# Two helices against a gamma-glutamylcyclotransferase family protein

The starting design is a 78-residue minibinder that lays two helices against a gamma-glutamylcyclotransferase family protein from Pseudoalteromonas xiamenensis. Every structure and outcome here is computed, and none is measured.

Target sequence: MPAHLFVYGTLLKKLNLPCYRYIQKVADFVGEAKTHGVLWDLGNYPGLQVDATAGAVMGELFKLKEPLDWHELDAYEDFHPNDLAGSLYLRIETQVLLANDKPQRAWVYHYQGPMHFAKVIEHGDYALHRQTLRLPRR

Starting binder: MTREEIIEAILAEGARAYDREQRAQPADGPNIARLKRLTREFGQELSEIEREAPGLSEEELRRKVRELVERYLREIRR

Here is the predicted structure of the unmutated complex.
Amino acid sequence: MPAHLFVYGTLLKKLNLPCYRYIQKVADFVGEAKTHGVLWDLGNYPGLQVDATAGAVMGELFKLKEPLDWHELDAYEDFHPNDLAGSLYLRIETQVLLANDKPQRAWVYHYQGPMHFAKVIEHGDYALHRQTLRLPRR
Amino acid sequence: MTREEIIEAILAEGARAYDREQRAQPADGPNIARLKRLTREFGQELSEIEREAPGLSEEELRRKVRELVERYLREIRR
């Protein structure tokens, strides 16, 4: 079982959104990392579809604390361990690469929800993408 | 347009209406979690309509999609 969690969206430390507290409760920041897949803009949050044959997806790696409690993170991601088909994201294992290309097994939230309004983030970097989407202050 | 293209257009129009409203909502943590749950439910129901669509008239399909969207816009705005 992986001892790490890879995040790529609203839970990113660098974004420092209120939901980051869910990560802080259960994990310590390790560093920048990447995985492979397709990253989608879904509105107020992204979705990753893990795919080893696809491009790079930028994110952050965290080391899980013990005792491990997935309850709040799983709820935030609408992952239901007892109802996989009824989940918006699935918590699965994947391989990530640290900045020095060192491989690490990690948990990730893989998107399996509706695709009707999904827009690909071709460069694979949600934090950068979010900067380009900011609306002027009113 | 082919019938398949018409069905896809009607479903896409509904999805865009939902998407526009959910993107307009506050992006704080608790609200994002709520939006994820609503989006899952909306998507499940839209997929059910999509499965029924070949057997529906265009008018029936538009009505079903409109009613679904109106319900979820009310939920989002609560």

Helix 1 runs along the target loops bearing Leu42 to Asn44 and His116 to Lys119. Helix 2 crosses a patch formed by target Tyr45, Tyr76, Leu88 and Tyr89, bordered by the acidic Glu77 and Asp78. Each round edits the best binder so far, called the reference.

## Helix 2 and the tyrosine patch

Round 1 changes Lys36 to Leu and Glu50 to Thr. Lys36 lies against target Tyr45, Leu88 and Tyr89 and forms a salt bridge with Glu77, while Glu50 grazes target His116. The pair is predicted to be highly unfavorable for binding. No reliable pose emerges. Leucine is hydrophobic but cannot pair with a carboxylate, a plausible cause, although the two edits are not separated.

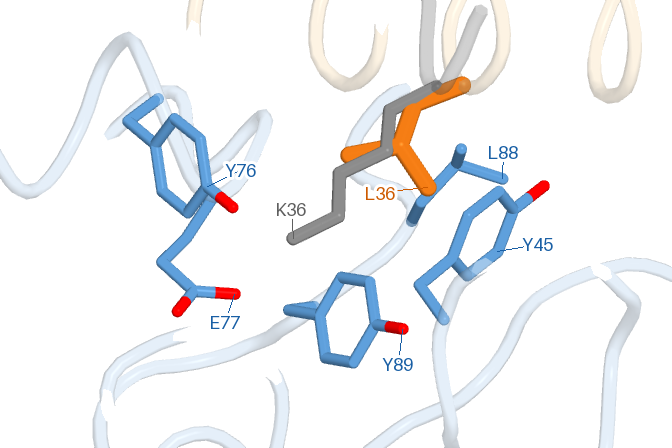
Lys36 to Leu near target Tyr45, Glu77 and Tyr89, with the old side chain gray, the new one orange and target residues blue. Only one of the repeated predictions is pictured each time, with dashes for its possible hydrogen bonds; a bond that most other predictions lack is treated as absent in the text.

Round 2 combines Arg23 to Tyr with Lys36 to Ile. Arg23, on helix 1, pairs with target Asp41 and rests on Gly43, close to the like charge of Lys119. With both edits in place, predicted binding is far weaker than for the reference. The binder cannot be placed with confidence, perhaps because each helix gives up a salt bridge.

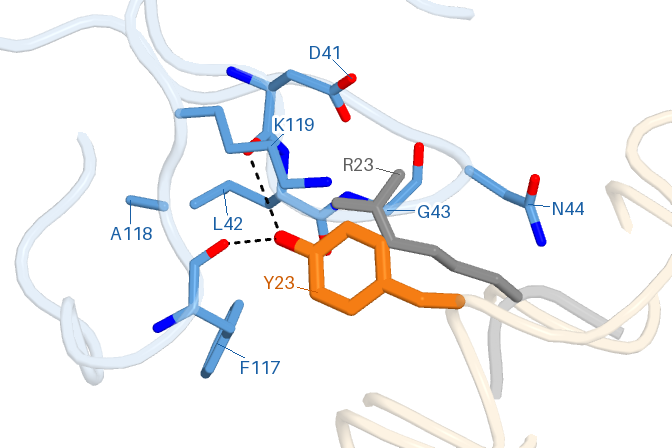
Arg23 to Tyr near target Asp41, Gly43 and Lys119.

Round 3 changes Lys36 to Tyr and Arg37 to Tyr, the latter replacing a residue that only brushes target Asp78. In the model, these edits seem to hurt binding badly. The pose is again uncertain. Two positive charges disappear beside an acidic border, and aromatic rings apparently do not compensate.

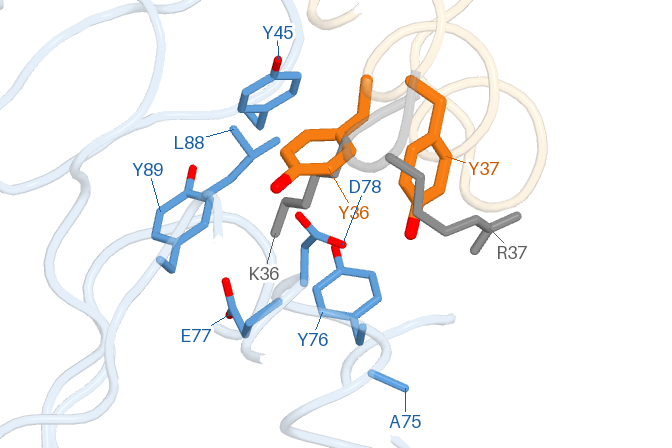
Lys36 to Tyr and Arg37 to Tyr near target Tyr45, Glu77 and Asp78.

Round 4 tries Gln22 to Leu and Ile32 to Leu. Gln22 hydrogen-bonds to the backbone of target Leu42, and Ile32 sits against target Thr10, Tyr45 and Tyr76. The pair counts as a plain loss for predicted binding. Leu22 retains only its backbone hydrogen bond to target Asn44, while Leu32 trades target Tyr45 for Asn44. Either the missing polar group or the altered branching could be responsible.

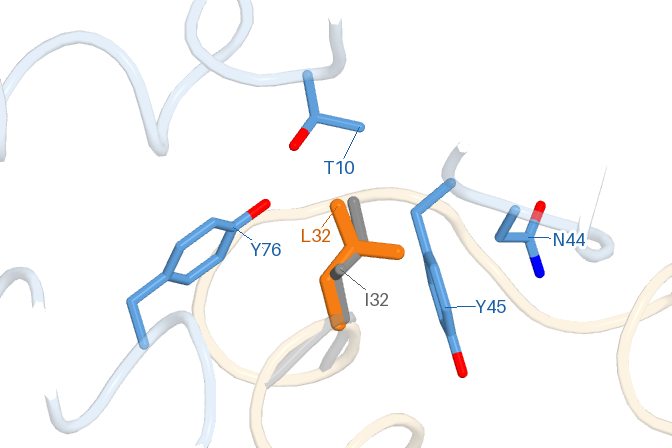
Ile32 to Leu among target Thr10, Asn44, Tyr45 and Tyr76.

## The flanks of helix 2

Round 5 changes Arg40 to Ala. The arginine pairs with target Asp78, hydrogen-bonds to the Gly86 backbone and lies along Ser87 and Leu88. The edit is predicted to be neutral for binding. Ala40 keeps only the target Leu88 contact, and binder Ala27 now meets target Asn44. A salt bridge exposed to water often contributes little, which may be the case here.

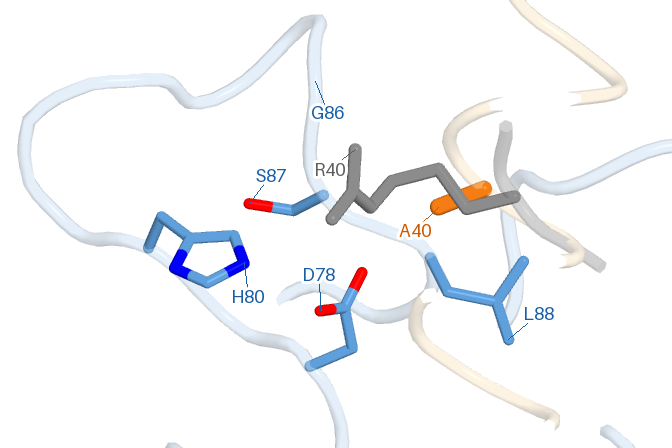
Arg40 to Ala near target Asp78, Gly86 and Leu88.

Round 6 changes Pro30 to Phe and Glu50 to Asp. Pro30 has no lasting target contact, and Glu50 just reaches target His116. With these edits, modelled binding is about the same as for the reference. Phe30 skims target Tyr22 and Asp50 touches nothing consistently, so probably little new surface is buried.

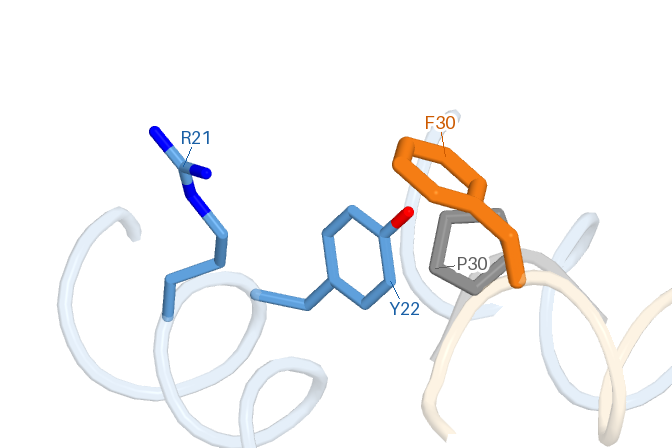
Pro30 to Phe near target Arg21 and Tyr22.

Round 7 replaces Ala33, which rests on target Tyr76, with Leu. The edit appears binding-neutral in the prediction. Leu33 meets the same ring and finds no further partner, suggesting that alanine already covers what is useful. The starting design remains the reference.

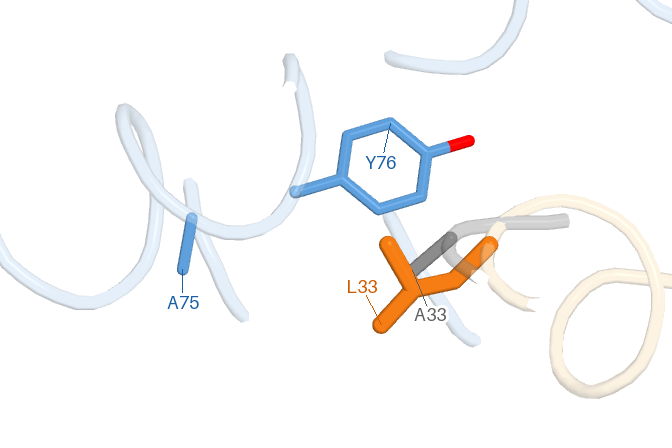
Ala33 to Leu beside target Ala75 and Tyr76.

## The Phe117 loop and the interface rim

Round 8 changes Tyr18 to Phe, where helix 1 presses against target Phe117. This is a plain gain for predicted binding, and the variant becomes the reference. Phe18 keeps the same partner. Removing the hydroxyl may lower the cost of shedding water there, but the contacts themselves do not explain the gain.

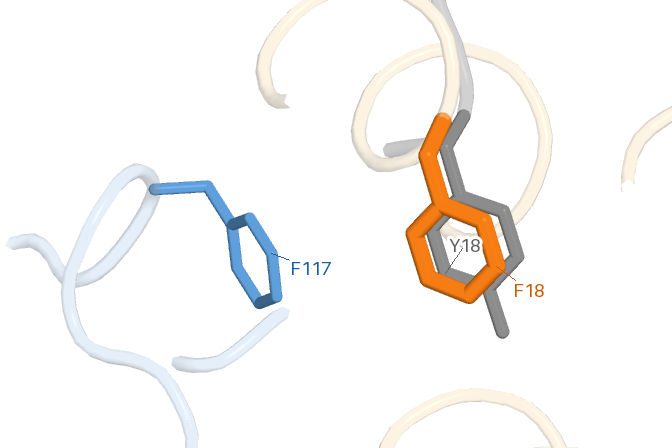
Tyr18 to Phe beside target Phe117.

Round 9 changes Pro30 to Glu and Glu50 to Lys, neither of which has a steady target contact in the reference. The pair is predicted to be highly favorable for binding, and both edits join Phe18 in the new reference. Glu30 only skims target Tyr22, and Lys50 target His116.

The larger changes are on helix 1. Binder Leu11 meets target His116, Ala15 moves from target His116 to Phe117, and Asp19 gains a salt bridge with target Lys119, while Gln22 loses hydrogen bonds to the backbone of target Leu42 and Asn44. An indirect effect on how the helices sit seems likely, and neither edit can be credited alone.

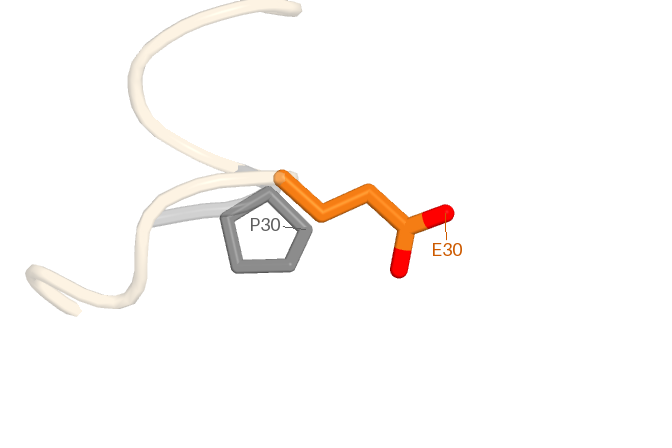
Pro30 to Glu, with no target residue near enough to draw.

Round 10 changes Glu8 to Val and Lys36 to Glu. Glu8 brushes target His116, and Lys36 still bridges to target Glu77. With both in place, expected binding is far weaker than for the reference. No dependable pose is found. Glu36 would face a like charge, which fits a need for lysine here, though Val8 may contribute.

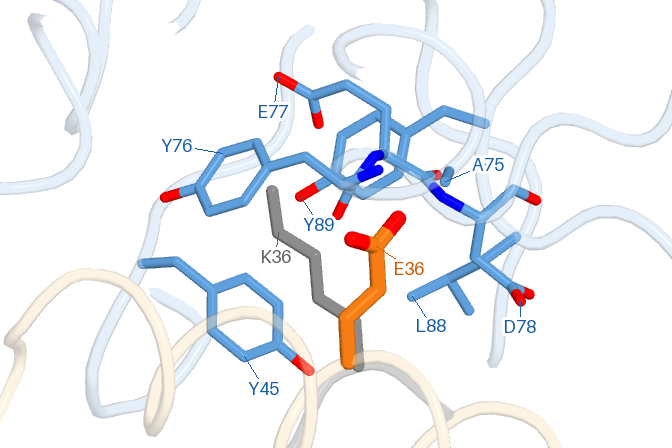
Lys36 to Glu, overlaid on the reference pose near target Tyr45, Glu77 and Asp78.

Round 11 changes Gly29 to Arg, at a site just within reach of target Pro18, Cys19, Tyr22 and Tyr76. The edit seems neutral for computed binding. Arg29 settles against the last three, but binder Ile32 exchanges target Thr10 for Asn44. The added packing may be offset by this rearrangement.

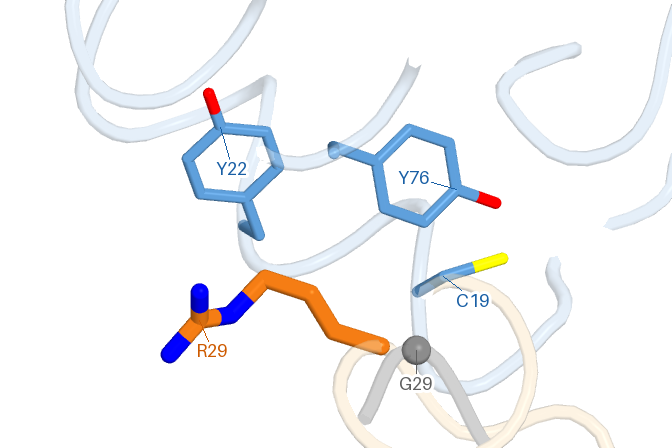
Gly29 to Arg near target Cys19, Tyr22 and Tyr76.

Round 12 changes Ala33, still resting on target Tyr76, to Gln. The prediction is a draw with the reference. Gln33 keeps that contact and hydrogen-bonds to the backbone of target Ala75, possibly just replacing a bond to water. As with leucine, extra length brings no evident benefit.

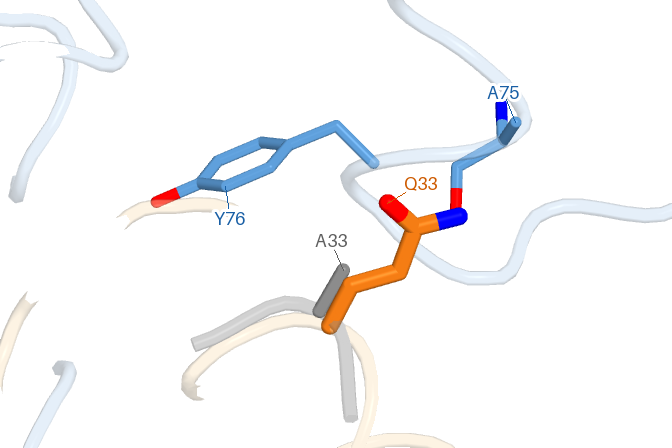
Ala33 to Gln beside target Ala75 and Tyr76.

## Along the two target loops

Round 13 changes Phe18 to Val and Glu30 to Gly. Phe18 lies on target Phe117, and Glu30 grazes target Tyr22. The pair is predicted to be highly unfavorable for binding. Neither replacement holds a target contact, and the helix 1 contacts gained in round 9 disappear. Valine is probably too short, and glycine may also loosen helix 2.

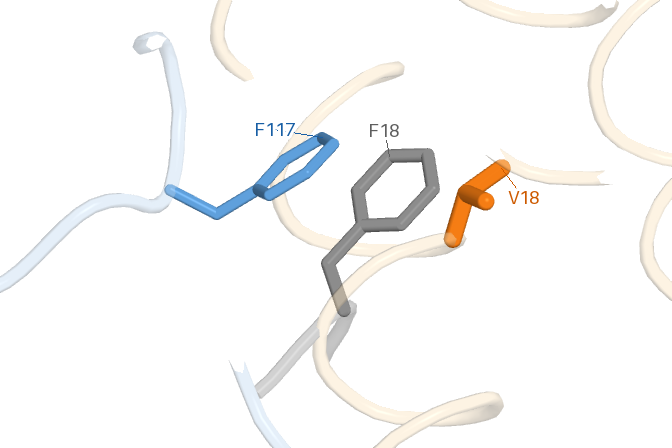
Phe18 to Val beside target Phe117.

Round 14 changes Leu11 to His and Phe18 to Met, residues that rest on target His116 and Phe117 respectively. With these edits, modelled binding is far weaker than for the reference. His11 adds a hydrogen bond to target His116, but Met18 has no steady partner. Together with valine, this suggests that position 18 needs a ring, although neither replacement is tested alone.

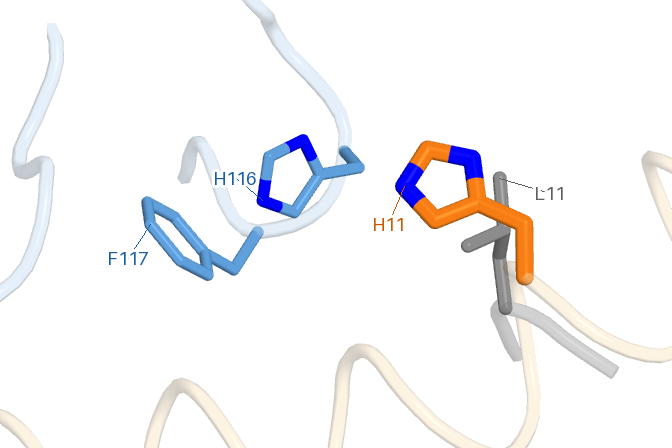
Leu11 to His near target His116 and Phe117.

Round 15 changes the binder's Gly43 to Phe, where helix 2 passes lightly by target Pro114. The edit seems to hurt predicted binding severely. Phe43 does make firmer contact with the proline, so the contacts leave the loss unexplained. One possibility is that the ring crowds a close approach between helix and loop.

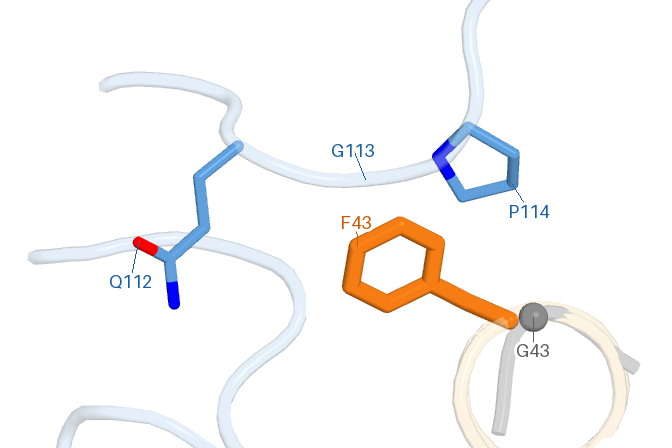
Binder Gly43 to Phe near target Gln112, Gly113 and Pro114.

Round 16 changes Phe18 to Tyr and Gly29 to Val. Phe18 leans on target Phe117, while Gly29 brushes target Pro18, Cys19, Tyr22 and Tyr76. The pair rates as neutral for predicted binding and is not carried forward. Tyr18 keeps its partner and hydrogen-bonds to the target Leu42 backbone. Val29 engages all four neighbors, while binder Ala33 leaves target Tyr76. Opposing effects may cancel, or the hydroxyl may cost less in this setting than before round 8.

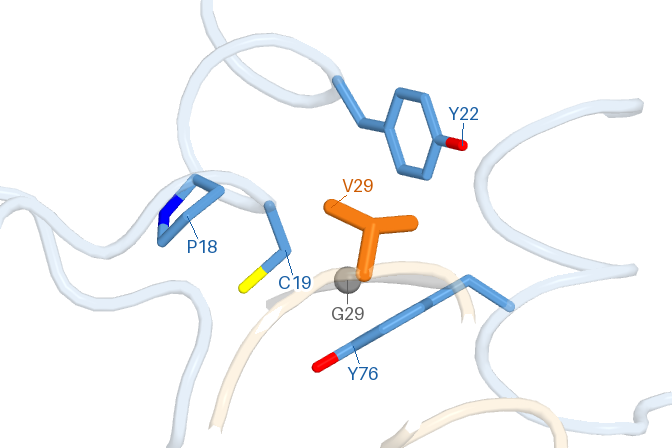
Gly29 to Val among target Pro18, Cys19, Tyr22 and Tyr76.

Round 17 changes Gln22 to Ser. The glutamine covers target Gly43, and its backbone hydrogen-bonds to target Asn44. The edit is predicted to be highly unfavorable for binding. Ser22 preserves the backbone bond but loses the packing, and the helix 1 contacts from round 9 vanish. Since the leucine variant also fared worse, both length and a polar tip may matter.

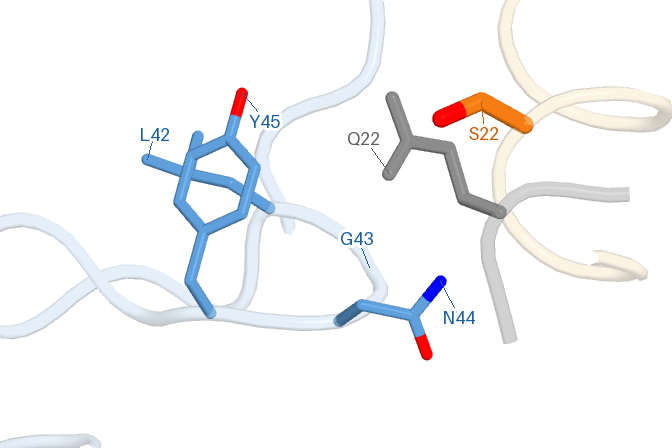
Gln22 to Ser near target Leu42, Gly43 and Asn44.

Round 18 tries Arg23 to Tyr alone. Arg23 pairs with target Asp41, hydrogen-bonds to the Gly43 backbone and lies against Gly43 and Leu135. With tyrosine in place, expected binding is far weaker than for the reference. Only the packing on target Gly43 survives at this position, and binder Leu11, Ala15 and Phe18 lose their contacts with target His116 or Phe117. Arginine's charge and hydrogen bonding probably hold helix 1 in register, so this edit could also account for round 2.

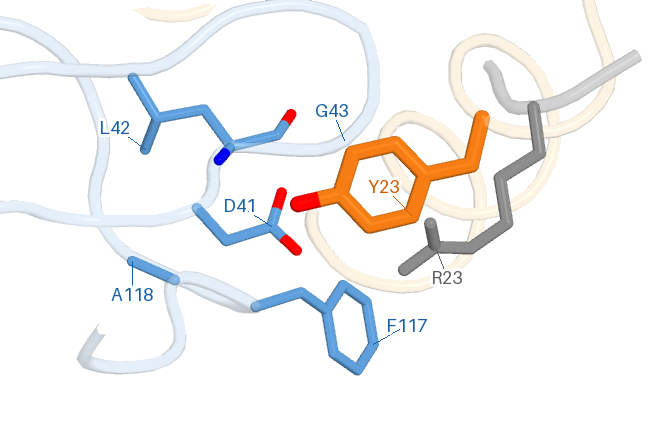
Arg23 to Tyr near target Asp41, Gly43 and Phe117, with the earlier binder overlaid on the new pose.

## The interface as a whole

The best design comes from round 9 and carries Tyr18 to Phe, Pro30 to Glu and Glu50 to Lys. It is predicted to bind far better than the start, with a confidently modelled interface.

Final binder: MTREEIIEAILAEGARAFDREQRAQPADGENIARLKRLTREFGQELSEIKREAPGLSEEELRRKVRELVERYLREIRR

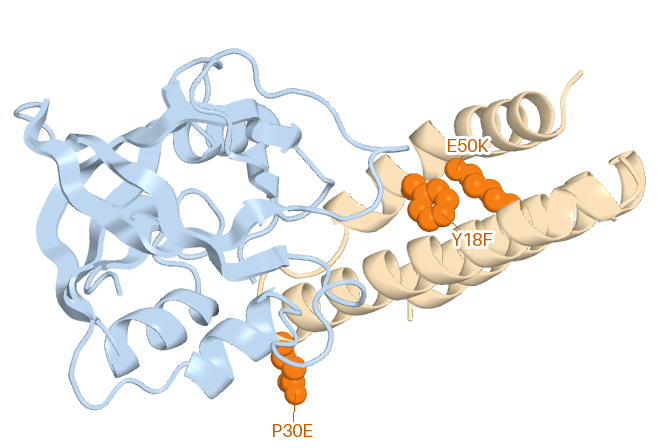
The final complex, with the target pale blue, the binder pale orange and side chains that differ from the start as orange spheres.

On helix 1, the predictions favor an aromatic ring at position 18, preferably Phe, against target Phe117, with Gln22 over target Gly43 and Arg23 paired with target Asp41. Binder Leu11, Ala15 and Asp19 extend this face along target His116, Phe117 and Lys119.

On helix 2, they favor keeping Ile32 against the target's tyrosines and Lys36 across the same patch to target Glu77, although both are only ever edited alongside another residue. Glu30 and Lys50 are favored as a pair despite their faint contacts. Positions 29, 33 and 40 tolerate the changes tried without evident gain.

The predictions argue against removing the positive charge at binder position 23 or 36, losing the ring at 18, shortening Gln22 or placing a bulky ring at 43.